Mutating a nanobody against a Pirellulales DUF2314 protein

The starting design is a nanobody that sits across a strand surface and neighbouring helices of a DUF2314 domain-containing protein from Pirellulales. Every structure here, and every gain, loss or unchanged result, is computed rather than measured.

Target: MKPTALLSCLAIAFSVTGCKSNPETLVVGGYDEAEMASATDRAISEVDAFISDLISERSEHYAVKAPIEDGGVTEHFWLTGVSFSNNRFTGTIDNEPGIVSNVTMGQQYSLGKTEISDWMFIRDGKMHGNYTMRPLLATMPEAEANMYRQMFATP

Starting nanobody: QVQLQESGGGSVQAGGSLRLSCVASGSNSRIKNMDWYRQAPGKQRELVAGIRIFGLLIYGDFVKGRFTISRDNAKNTVYLQMDSLKPEDTAVYYCAASKDRFIIGGAAYWGHGTQVTVSS

In silico complex, binder last:
Amino acid sequence: MKPTALLSCLAIAFSVTGCKSNPETLVVGGYDEAEMASATDRAISEVDAFISDLISERSEHYAVKAPIEDGGVTEHFWLTGVSFSNNRFTGTIDNEPGIVSNVTMGQQYSLGKTEISDWMFIRDGKMHGNYTMRPLLATMPEAEANMYRQMFATP
Amino acid sequence: QVQLQESGGGSVQAGGSLRLSCVASGSNSRIKNMDWYRQAPGKQRELVAGIRIFGLLIYGDFVKGRFTISRDNAKNTVYLQMDSLKPEDTAVYYCAASKDRFIIGGAAYWGHGTQVTVSS
């Protein structure tokens, strides 16, 4: 494993394979994939509670994370301005693509409720959901990771 | 091309206060996250405070309620109010920014820094 594993994901656009299923475009290969899969499973298991909150408008800044594939590569995007109808989320892509080229920031996108990789909202100054952030915190010094944990409503 | 310019640094005695300002200019219409970092001589640069995902505030443990980060979007300015300053707060303070609301662990744009010196 090269010390430039983070560059490997970007370099894959140019010469090599390997950067797949990264839930954040800036952090590649430095997280535990089993913990990431577990985080997504947690998000999906709670998605009906998220939908209930979304429909009631009890909270602010609703977002869902969408895995989008392009030519055998998957990149994850946060959708904002989220609505739910006919068992599907619809929202606006609110990340710049770093890997894929088949979508653009600001584009509308829709997906089924179990096709998401995460969700979040803000209530009382705390972030609910965004479980896929937690494995990413292991990629930084613990003092900095603890600063981001201040945002979480739950562990 | 976003440019960040810090101001408000200077010398102050322990227990004093300073307010740092950082003005963003250029193509800054989509700046989402703004942060303050600091670096003391011989030390690694460290995150002091940040305005992150949808305006959530984060602070380093060493801040202990003494600093407050805030933002004025109309002026494209972020502030760091620093109260109860200690000699160990002496450092160059850097403004940092990102256009990606959901990013953690970094910033795309950096200022040139402003010196804060706290004497005992």

Numbering runs sequentially along each chain, without an antibody scheme. In CDR2, I53, F54, L56 and I58 cover a largely hydrophobic stretch of the target, from M120 and I122 to M147, Y148 and M151. In CDR3, F102 lies against target W78, I104 nestles among target M133, L136, M140 and Y148, and D100 and R101 make polar contacts with the target loop carrying D94 and N95.

Round 1 makes R52→N in CDR2, where the arginine rests against target Y148 and hydrogen-bonds to it. This is predicted to impair binding severely. The asparagine keeps no lasting contact, the pose shifts, and binder L56 and F102 lose some packing. Asparagine is probably too small to fill this space.

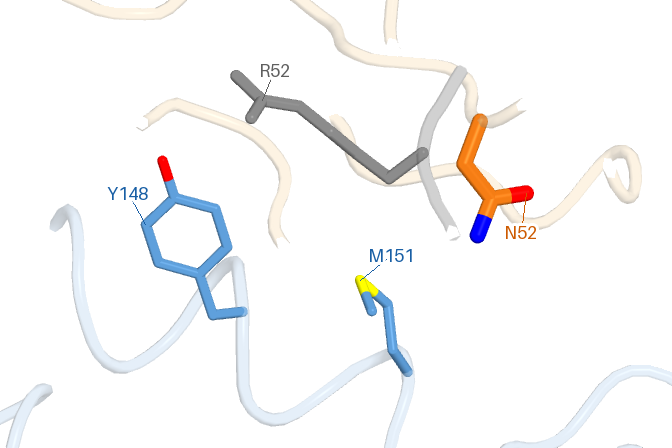
R52→N beside target Y148 and M151, with the old side chain gray, the new one orange and target residues blue. Each close-up shows one of several predicted models, with close polar atoms joined by dashes; the text follows the consensus of the predictions, so the two can differ.

Round 2 tries R30→K in CDR1, replacing an arginine that forms a salt bridge with target E96 and touches M105. The swap is predicted to impair binding. Lysine holds neither contact, suggesting that the reach and shape of the guanidinium matter beyond its charge.

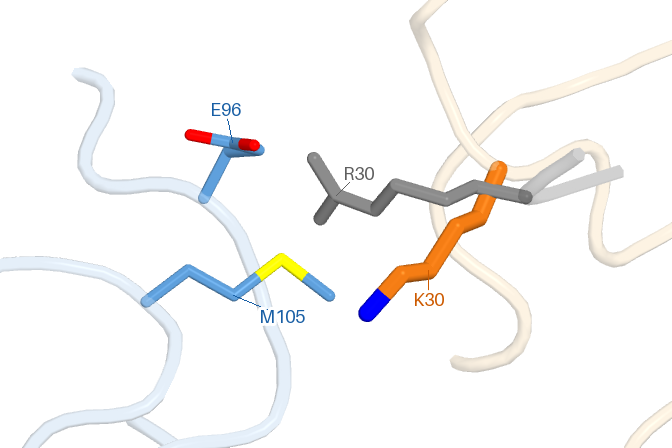
R30→K with target E96 and M105.

In round 3, I58→M changes a CDR2 residue lying against the target helix at M147, Y148 and M151. It is predicted to improve binding and becomes the running best. Methionine keeps the same partners, while binder L56 loses touch with target M127. The contacts alone don't explain the gain, though a flexible, unbranched chain may fit the helix more comfortably.

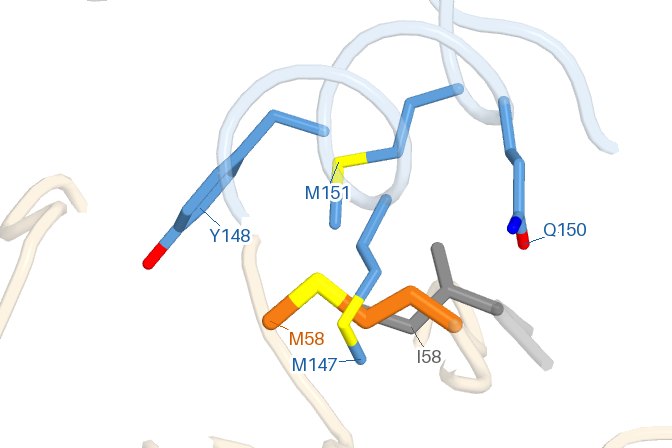
I58→M with target M147, Y148, Q150 and M151.

Round 4 combines F54→I + R101→H. The phenylalanine contacts target H61, M120 and I122, and the arginine forms a salt bridge with target D94. Together they are predicted to impair binding greatly. In a shifted pose, isoleucine misses M120, while histidine trades the salt bridge for packing around target W78 and backbone hydrogen bonds at D94 and N95. Either mutation could be responsible.

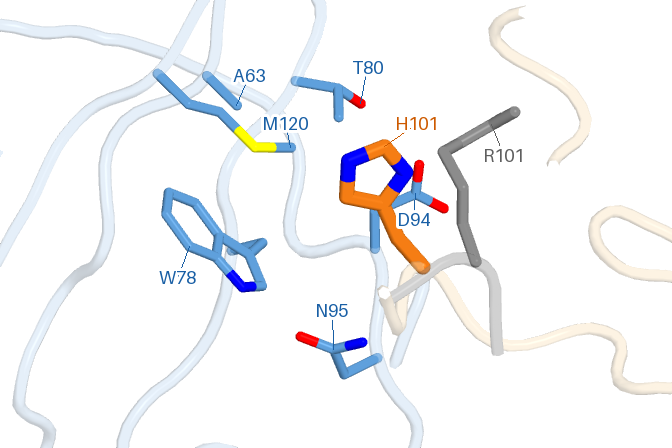
R101→H with target W78, T80, D94, N95 and M120.

Round 5 pairs L56→H + Y109→R. The leucine, in CDR2, touches target I122, G125 and M151, whereas the CDR3 tyrosine has no persistent partner. The pair is predicted to impair binding sharply, and the nanobody can no longer be placed reliably. A polar ring in a greasy site is a plausible cause, but the mutations are not separated.

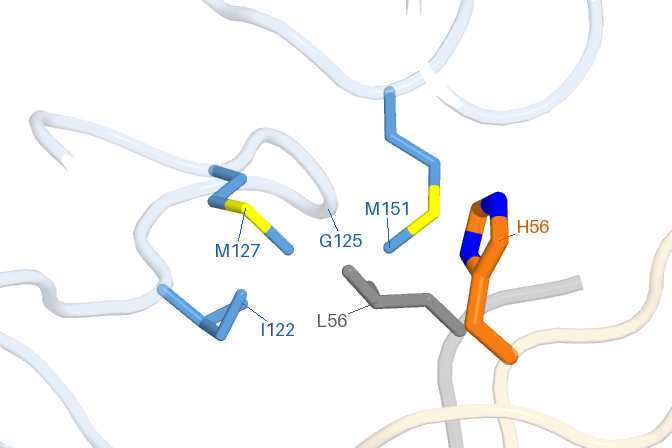
L56→H with target I122, G125, M127 and M151.

Round 6 changes that same leucine alone, L56→W. Tryptophan is predicted to impair binding heavily. It reaches target I122, M127 and M151, but the nanobody moves, I53 loses its packing, and the backbone of Y59 loses its hydrogen bond to target Q150. The indole seems too bulky to fit without displacing its neighbours.

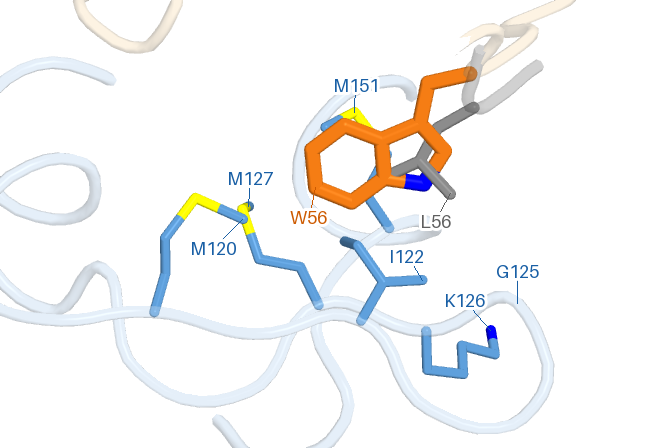
L56→W with target I122, G125, M127 and M151.

Round 7 brings L56→T + M58→Y, altering the leucine by target I122 and the methionine by M147 and Y148, both of which also touch target M151. This is predicted to impair binding by a wide margin, and no dependable pose emerges. Threonine may underfill its site, or tyrosine may crowd the helix.

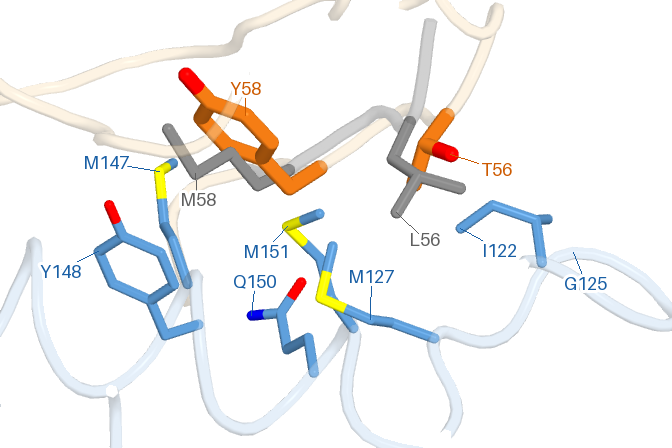
L56→T + M58→Y with target I122, M127, M147, Y148 and M151.

In round 8, G105→L adds a side chain to a CDR3 glycine whose backbone hydrogen-bonds to target Y148. The mutation is predicted to impair binding. Leucine finds target M140, but the pose shifts and the bond to Y148 passes to the backbone of binder I104. The added packing apparently does not repay the rearrangement.

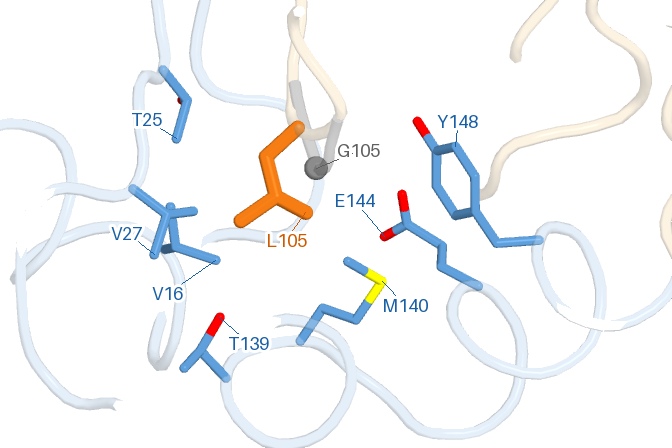
G105→L with target M140, E144 and Y148.

Round 9 tests R52→H. In the running best, this arginine hydrogen-bonds to target Y148 and leans on M151. Predicted binding is essentially unchanged, and arginine stays. Histidine lies against both residues without the hydrogen bond. Set beside the asparagine result, this suggests that maintaining contact here matters more than that particular bond.

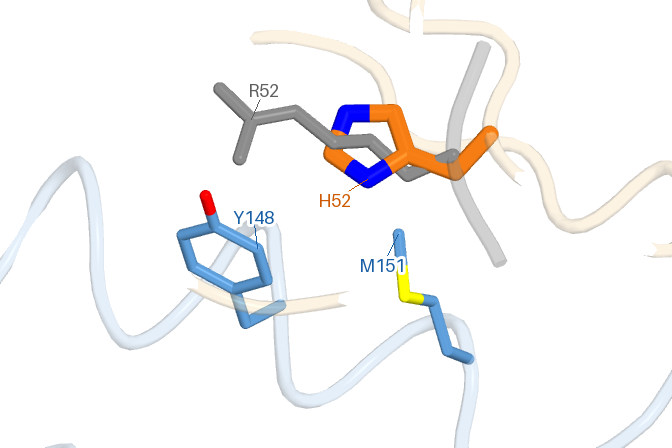
R52→H with target Y148 and M151.

Round 10 makes F102→L in CDR3, where the ring sits among target A63, W78, T80, D94 and M120. Leucine is predicted to impair binding severely. It only grazes target E24, W78 and N95, and CDR2 loses contacts as the pose moves. A broad aromatic face probably anchors this part of the interface in a way leucine cannot.

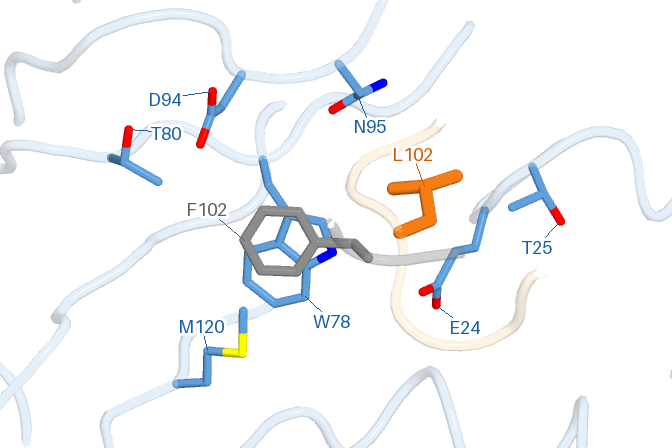
F102→L with target W78, T80, D94, N95 and M120.

Round 11 combines I103→L + Y109→R in CDR3. The isoleucine just brushes target E24, and the tyrosine has no stable contact. The combination is predicted to impair binding strongly. In an altered pose, L103 meets target M127 and M133, and its backbone bonds to Y148 in place of binder G105, while R109 stays unengaged. A rearranged loop may be the cost, though Y109→R, also present in round 5, cannot be cleared.

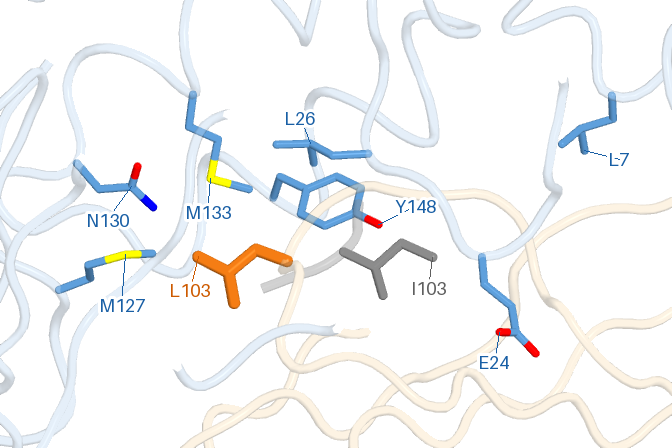
I103→L with target E24, M127, M133 and Y148.

Round 12 tries G105→Q at the glycine that bonds to target Y148. Glutamine is predicted to impair binding greatly. It contacts target V27 and hydrogen-bonds to the backbone of V28, but the original bond is gone and the pose shifts. Since leucine also disturbs this arrangement, the loop probably depends on glycine's small size or backbone freedom.

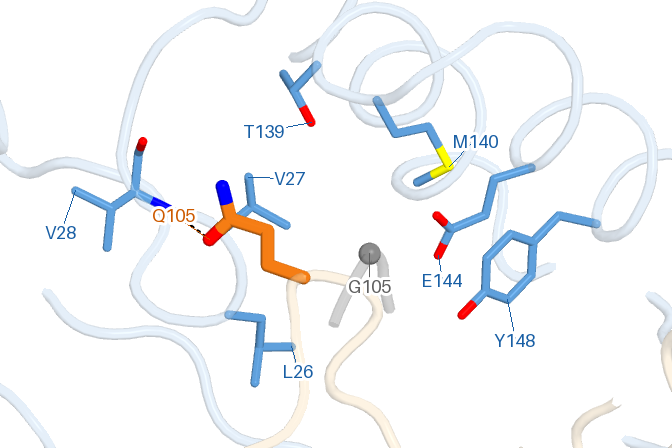
G105→Q with target V27, V28 and Y148.

Round 13 introduces I103→A + G106→P at CDR3 positions with only glancing contacts, the isoleucine with target E24 and the glycine with target E144 and Y148. The pair is predicted to improve binding and joins M58 in the running best. Neither new residue holds a target contact, although binder L56 regains target M127. Proline may stiffen the loop and alanine may remove unneeded bulk, but neither can be credited alone.

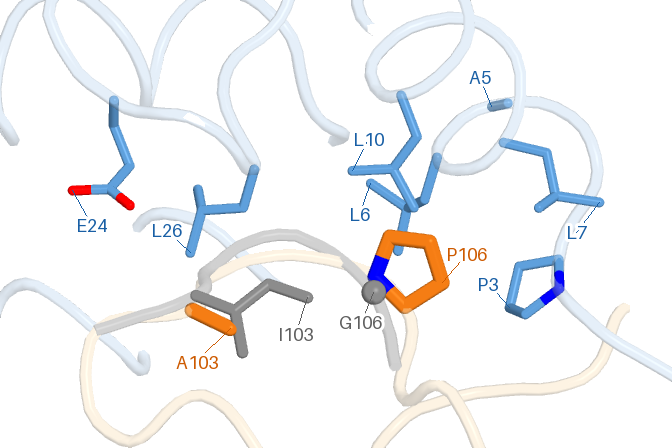
I103→A + G106→P with nearby target residues, including L7, E24 and L26.

Round 14 applies F54→W + A103→D. The phenylalanine lies against target H61, M120 and I122, while the alanine has no regular partner. These mutations are predicted to impair binding sharply. Tryptophan keeps the same neighbours and aspartate gains none, but the pose shifts, binder I53 loses its packing, and R52 loses its bond to target Y148. The larger ring, the new charge or both may be at fault.

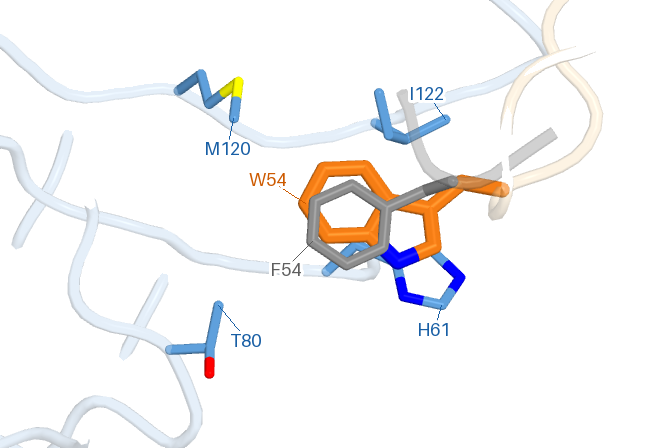
F54→W with target H61, T80, M120 and I122.

Round 15 makes R101→M at the arginine paired with target D94. Methionine is predicted to impair binding. It settles against target W78 and T80, and binder K32 takes up the salt bridge, but binder I53 loses its packing and R52 its hydrogen bond. As round 4 shows similar changes, a salt bridge from position 101 probably helps keep CDR2 seated.

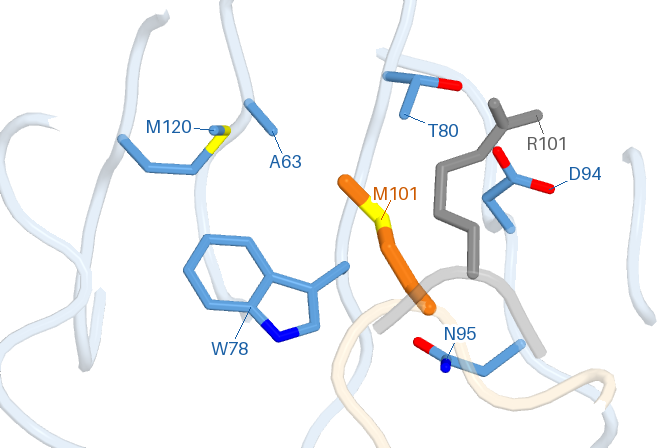
R101→M with target W78, T80, D94 and N95.

The best design overall comes from round 13 and carries I58→M + I103→A + G106→P. It is predicted to bind better than the start, with a confidently modelled interface.

Final nanobody: QVQLQESGGGSVQAGGSLRLSCVASGSNSRIKNMDWYRQAPGKQRELVAGIRIFGLLMYGDFVKGRFTISRDNAKNTVYLQMDSLKPEDTAVYYCAASKDRFAIGPAAYWGHGTQVTVSS

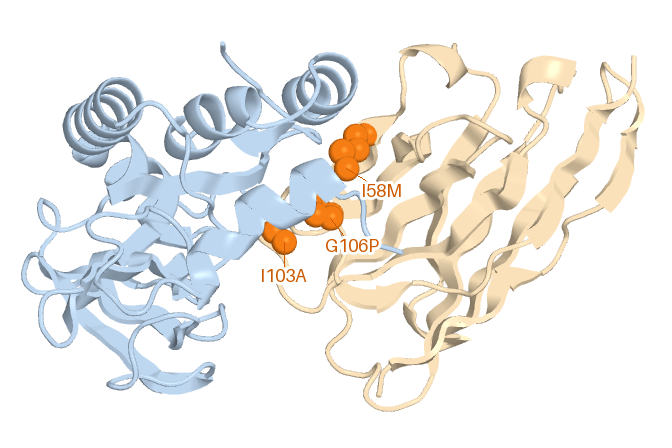
The final complex, with the target pale blue, the binder pale orange and side chains that differ from the start as orange spheres.

For this target, the predictions favor a closely fitted hydrophobic surface with polar contacts at its edges. On the binder, that means aromatic F102 against target W78; I53, F54 and L56 over the strands; and flexible M58 and aliphatic I104 against the helices. They favor arginines at 30 and 101 for target E96 and D94, arginine or histidine at 52 to reach target Y148, and glycine at 105 for its backbone bond. Alanine at 103 with proline at 106 also suits the loop. The changes to avoid are shrinking F102, putting a bulky ring at 56, adding a side chain at 105 and giving up either arginine's salt bridge. New contacts bring no predicted benefit here when they come with a shifted pose.